Nanobody mutants against a winged-helix response regulator from Actinomycetes

The target is a response regulator from Actinomycetes, of the type that joins a CheY-like receiver domain to a winged-helix DNA-binding domain; the sequence used may be only one domain of it.

Target sequence: MHVLGELRVDTAARRVLLAGTEVVLTAKEFAVLEQLVVRAGEVVSKAEILEHVWDFAYEGDLDIVEVYVSALRRKLGAGLIGTVRGAGYRLERPEAAR
Starting nanobody, the first reference: QVQLQESGGGLVQAGGSLRLSCAASGNISYVFAMGWYRQAPGKEREFVAGIYSSGLIKYADSVKGRFTISRDNAKNTVYLQMNSLKPEDTAVYYCAVIRHASPGSSKLITYWGQGTQVTVSS

Everything below, structures and outcomes alike, is computed by a structural model and not measured: likely, but unverified. Residues are numbered sequentially along each chain.

Mutant H100->Y + S106->T, predicted affinity: up. Both mutations sit in CDR3. In the reference, H100 only grazes the target's L62, while S106 hydrogen-bonds to D61 and D63, pairs backbone to backbone with L62 and rests against it. Y100 now lies firmly against L62. T106 keeps the D61 bond, the backbone pairing and the L62 contact, but gives up D63. The larger aromatic ring at 100 probably suits the greasy L62 better than histidine does, though the two mutations arrive together and the gain can't be divided between them here. Both are carried forward, and this mutant becomes the reference.

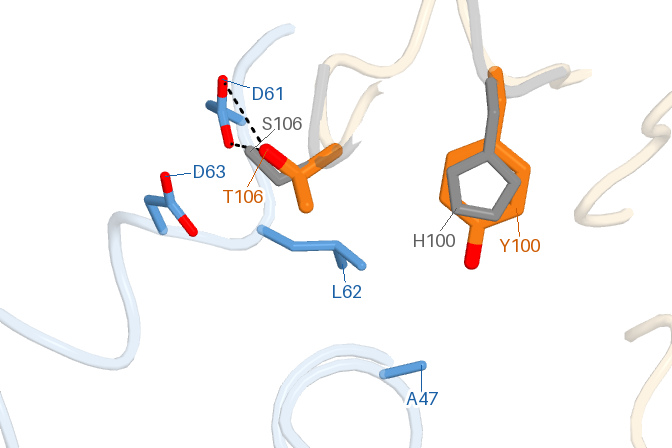
H100->Y and S106->T in CDR3, with the old side chains in gray, the new ones in orange and the target's A47, D61, L62 and D63 in blue. Throughout, dashed lines are the polar contacts of just the one model drawn; the description keeps to bonds found in a majority of the models.

For the Y52->R mutant, binding to the target probably deteriorates, and by a wide margin. Y52, in CDR2, lies against the target's E51 and F56. R52 keeps E51 but loses F56. Arginine's positive charge ought to be welcome beside the acidic E51, so the likely cost is the lost aromatic contact with F56. The reference stays as it was.

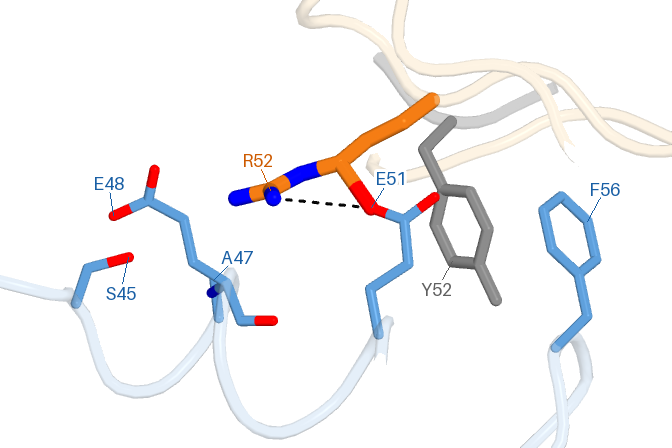
Y52->R in CDR2, with the target's S45, A47, E48, E51 and F56.

The complex formed by the target and the binder bearing L108->Y is likely much looser than with the reference. L108, in CDR3, pairs backbone to backbone with the target's G60. Y108 keeps that pairing and adds contacts with L50 and L62, while the neighboring K107 comes to rest against D61. On paper this is a richer interface, so the contacts don't explain the drop. The reference keeps its leucine.

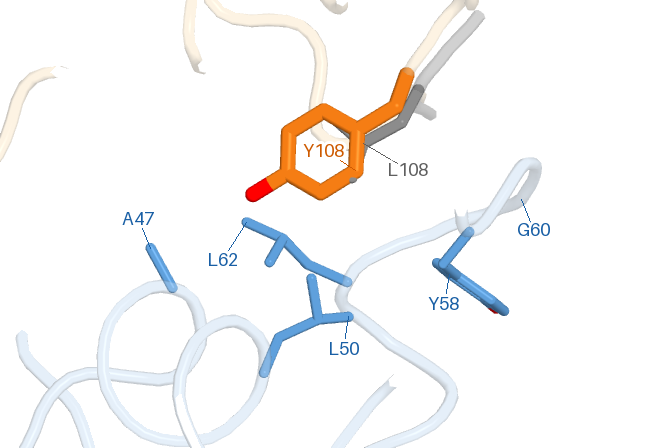
L108->Y in CDR3, with the target's A47, L50, Y58, G60 and L62.

What A33->T does, basically, is reduce predicted binding, and heavily. A33 is a small CDR1 residue sitting against the target's F56, and T33 touches the same ring. Since the listed contact survives, it can't account for the loss; threonine's extra bulk and polarity may simply be unwelcome here. A33 stays.

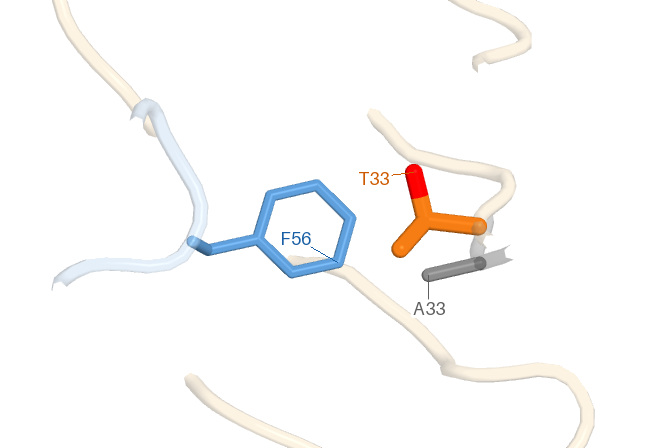
A33->T in CDR1, with the target's F56.

The I51->F + I98->Y mutant is built from the reference. Toward the target, it is predicted to be by far the weaker binder. I51, in CDR2, only brushes F56, and F51 does no more. I98, in CDR3, sits against F56, and Y98 reaches both F56 and A57. Nothing is visibly lost, so the contacts leave the result unexplained, and the pair doesn't show which mutation does the harm. Neither is kept.

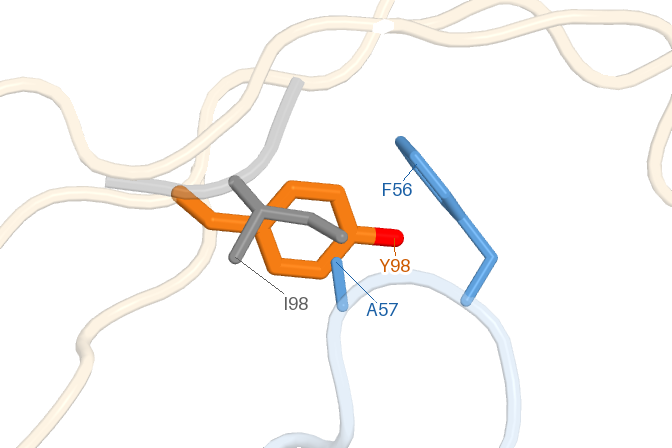
I98->Y in CDR3, from the mutant that also carries I51->F, with the target's F56 and A57.

Mutant I51->L, predicted affinity: flat. Leucine at this CDR2 position has the same glancing contact with the target's F56 that isoleucine has. The two side chains are equally greasy and alike in size, which probably explains why the swap hardly registers. The reference is unchanged.

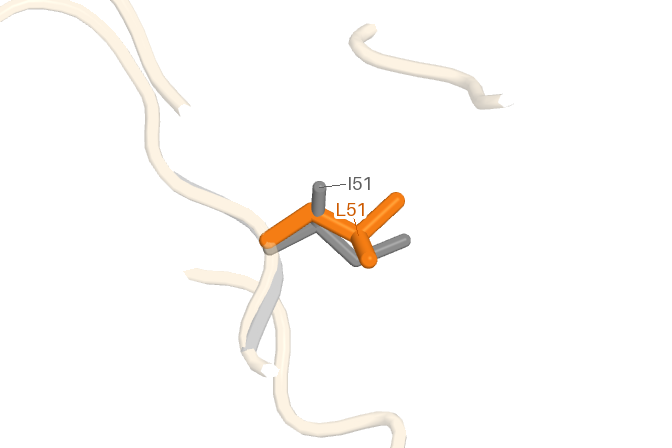
I51->L in CDR2, where no target residue is close enough to be drawn.

For the Y52->D mutant, binding to the target probably deteriorates sharply. The reference tyrosine covers E51 and F56; the model can't place D52 against the target with any confidence. As with arginine at this position, the aromatic side chain that met F56 is gone, and that is the likeliest reason for the fall. Y52 remains.

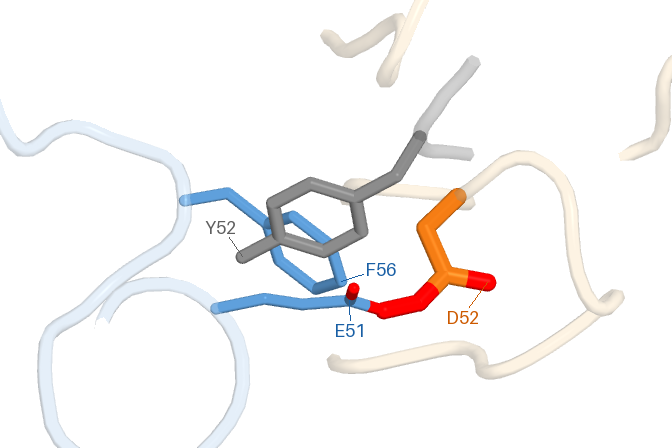
Y52->D in CDR2, with the target's E51 and F56.

The complex formed by the target and the binder bearing Y52->W is likely no different from the one with the reference. W52 holds the same two target residues, E51 and F56, as the tyrosine does, and nearby K58 gains a side-chain hydrogen bond to the backbone of H52. One aromatic residue replaces another, which probably preserves what matters at F56. The extra bond brings no visible benefit, and the reference keeps Y52.

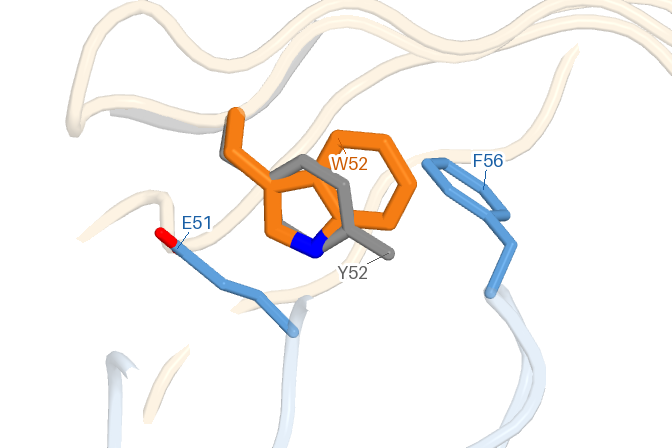
Y52->W in CDR2, with the target's E51 and F56.

What S54->A does, basically, is leave predicted binding as it was. S54, in CDR2, hydrogen-bonds to the target's E51. A54 can't make that bond with its side chain and merely grazes the same residue. The bond therefore seems to contribute little in this setting. The serine stays in the reference.

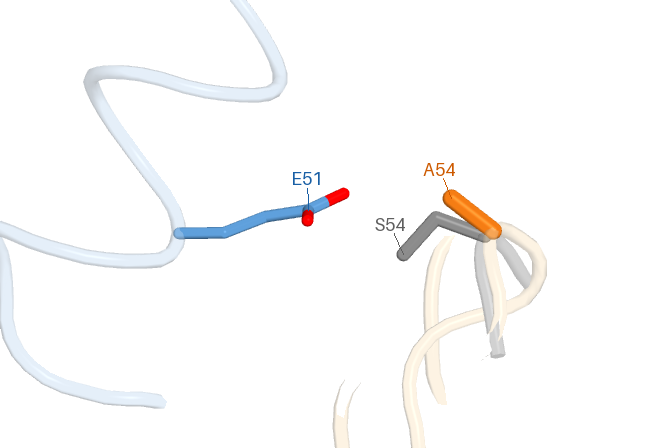
S54->A in CDR2, with the target's E51.

The K107->F mutant is built from the reference. Toward the target, it is predicted to be neither stronger nor weaker. K107, in CDR3, skims G60 and D61, whereas F107 settles against both. The fuller contact seems to earn nothing, perhaps because a greasy ring has little to gain beside an acidic residue such as D61. K107 is retained.

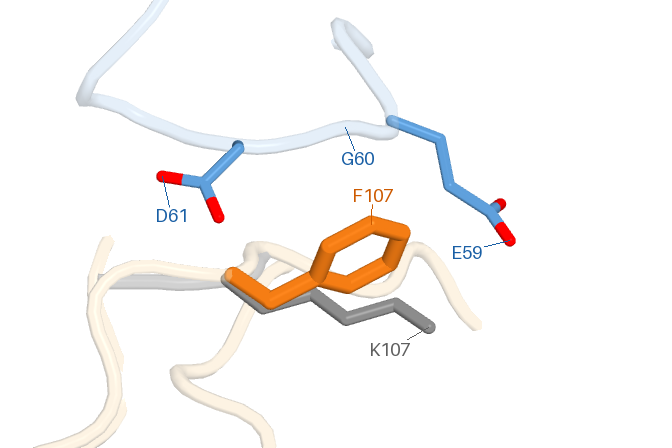
K107->F in CDR3, with the target's E59, G60 and D61.

Mutant Y52->K + T106->I, predicted affinity: sharply down. Y52 supplies the contacts with E51 and F56; T106 supplies the hydrogen bond to D61 and, with its backbone, the pairing to L62. Neither replacement is placed confidently against the target. K52 again removes the aromatic ring, which could be damaging by itself, as it appears to be with arginine and aspartate. What isoleucine does at 106 can't be separated from that. Both mutations are dropped.

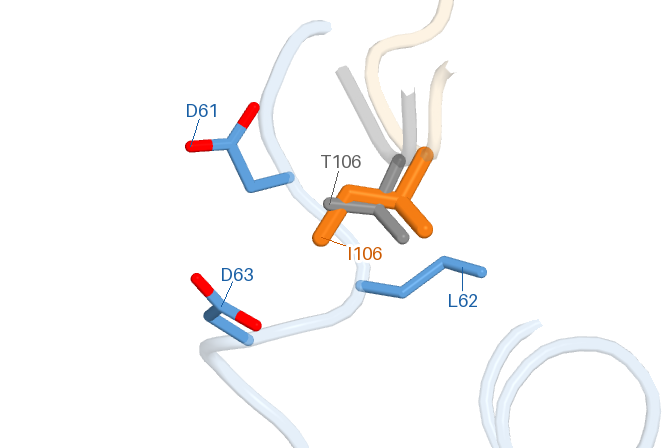
T106->I in CDR3, from the mutant that also carries Y52->K, with the target's D61, L62 and D63.

For the Y100->T mutant, binding to the target probably deteriorates, clearly though not drastically. Y100 lies against the target's L62, and the shorter T100 has no lasting contact with the target at all. The loss of that greasy, aromatic contact is the likely reason. This mutation stands alone, so it supports the idea that tyrosine at 100 is useful in its own right. Y100 stays.

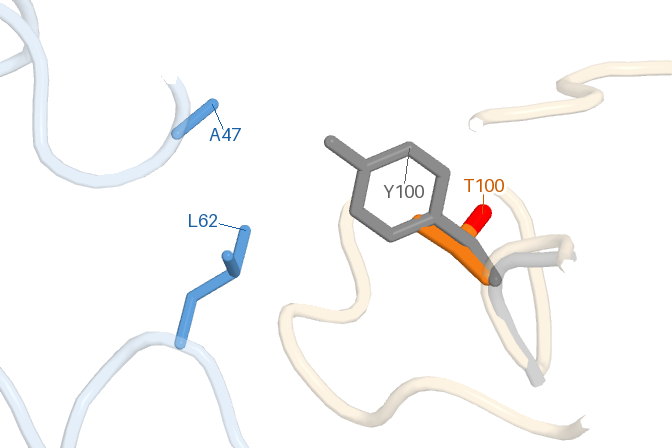
Y100->T in CDR3, with the target's A47 and L62.

The complex formed by the target and the binder bearing Y100->D is likely far looser than with the reference. D100, like T100, loses L62 and finds no lasting partner. The predicted drop is larger than with threonine, plausibly because aspartate also brings a negative charge to a spot near the target's own acids, D61 and D63. The reference holds on to Y100.

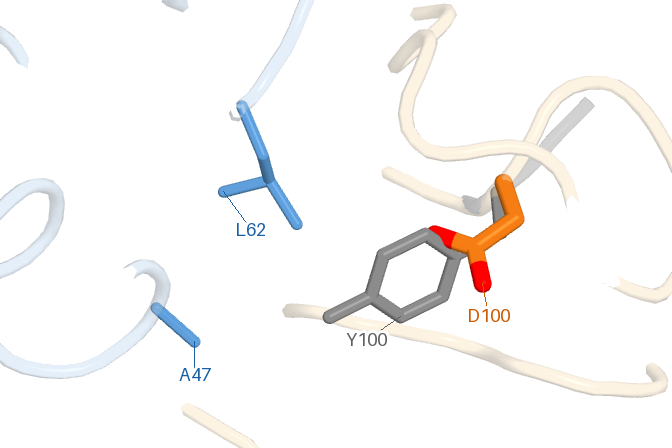
Y100->D in CDR3, with the target's A47 and L62.

What T110->V does, basically, is boost predicted binding. T110, late in CDR3, only skims A57, Y58 and E59 in the reference. V110 sits firmly against A57 and E59, and I98 picks up a contact with A57 as well. Valine is close to threonine in size but lacks its hydroxyl, so a nonpolar side chain probably suits the patch around A57 better. The mutation is carried forward, and the reference now holds Y100, T106 and V110.

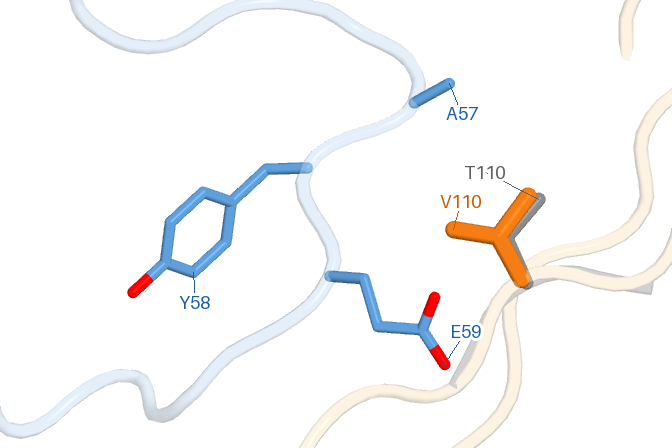
T110->V in CDR3, with the target's A57, Y58 and E59.

The G50->W + V110->K mutant is built from the reference. Toward the target, it is predicted to be by far the weaker binder. W50, in CDR2, gains a contact with F56 that G50 hardly has, and K110 trades valine's contacts with A57 and E59 for a salt bridge to E59. Around them, T106 gains a bond to D63 and K107 a salt bridge to D61. Y37 moves its hydrogen bond from the backbone of A57 to that of F56 and leaves A57, while Y52 loses its bond to the backbone of E51. New charge pairs evidently don't guarantee a better prediction, but the blame can't be split between the two mutations. Neither is kept.

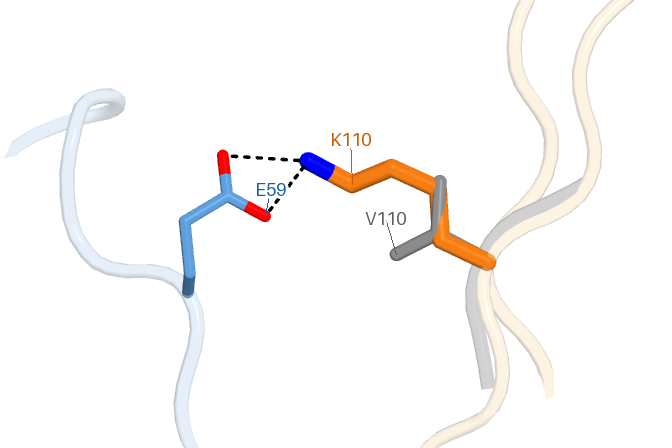
V110->K in CDR3, from the mutant that also carries G50->W, with the old binder laid onto the new pose and the target's E59 shown.

Mutant G35->L, predicted affinity: sharply down. G35, in CDR1, just grazes the target's F56. The model finds no trustworthy position for L35 at the interface. Glycine has no side chain, so the likely trouble is that leucine's bulk can't be accommodated here. G35 stays.

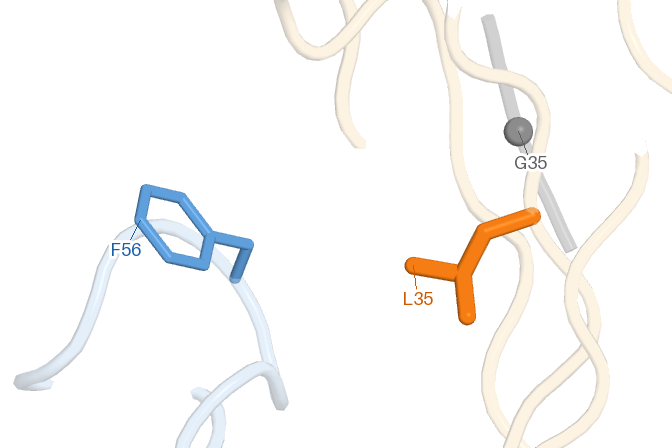
G35->L in CDR1, with the target's F56.

For the T106->S mutant, binding to the target probably persists unchanged. S106 keeps the hydrogen bond to D61 and the backbone pairing with L62, and gives up only the side-chain contact with L62. Both residues carry a hydroxyl, which may be what counts. Threonine therefore seems to add little over serine in this background. T106 stays in the reference.

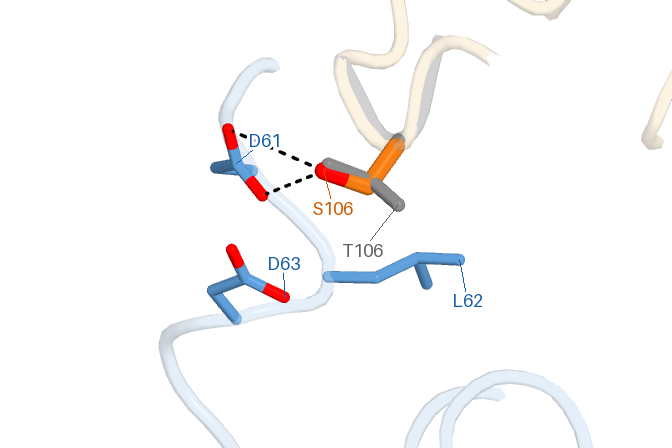
T106->S in CDR3, with the target's D61, L62 and D63.

The overall best is therefore the starting nanobody with H100->Y + S106->T + T110->V, predicted to bind far better than the start.

Final nanobody: QVQLQESGGGLVQAGGSLRLSCAASGNISYVFAMGWYRQAPGKEREFVAGIYSSGLIKYADSVKGRFTISRDNAKNTVYLQMNSLKPEDTAVYYCAVIRYASPGSTKLIVYWGQGTQVTVSS

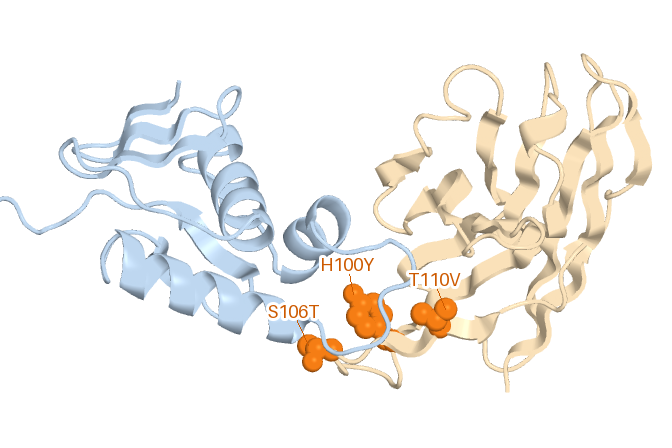
The whole final complex, with the target in pale blue, the binder in pale orange and the side chains that differ from the start as orange spheres.

What the predictions favor on this target is a snug, mostly nonpolar and aromatic surface around F56, A57 and L62, framed by a few polar contacts. Binder position 52 should be aromatic: tyrosine and tryptophan look equivalent, while arginine and aspartate look very poor, and lysine does too in the one pair that contains it. Position 100 favors tyrosine against L62; threonine is worse and aspartate worse still. Position 110 favors valine over threonine beside A57, and lysine there is doubtful, having been tried only alongside G50->W. Position 106 accepts serine or threonine, both of which bond to D61; isoleucine is unproven, as it appears only together with Y52->K.

Near F56, small residues are best left small: A33 and G35 both respond badly to larger replacements. L108 is best kept too, even though tyrosine there appears to make more contacts. Tyrosine at 98 and phenylalanine at 51 are suspect only as a pair. Positions 51, 54 and 107 tolerate the single changes I51->L, S54->A and K107->F, so they offer freedom more than gain. Above all, an added contact or salt bridge is a poor guide by itself: several mutants gain one and are still predicted to bind no better, or much worse.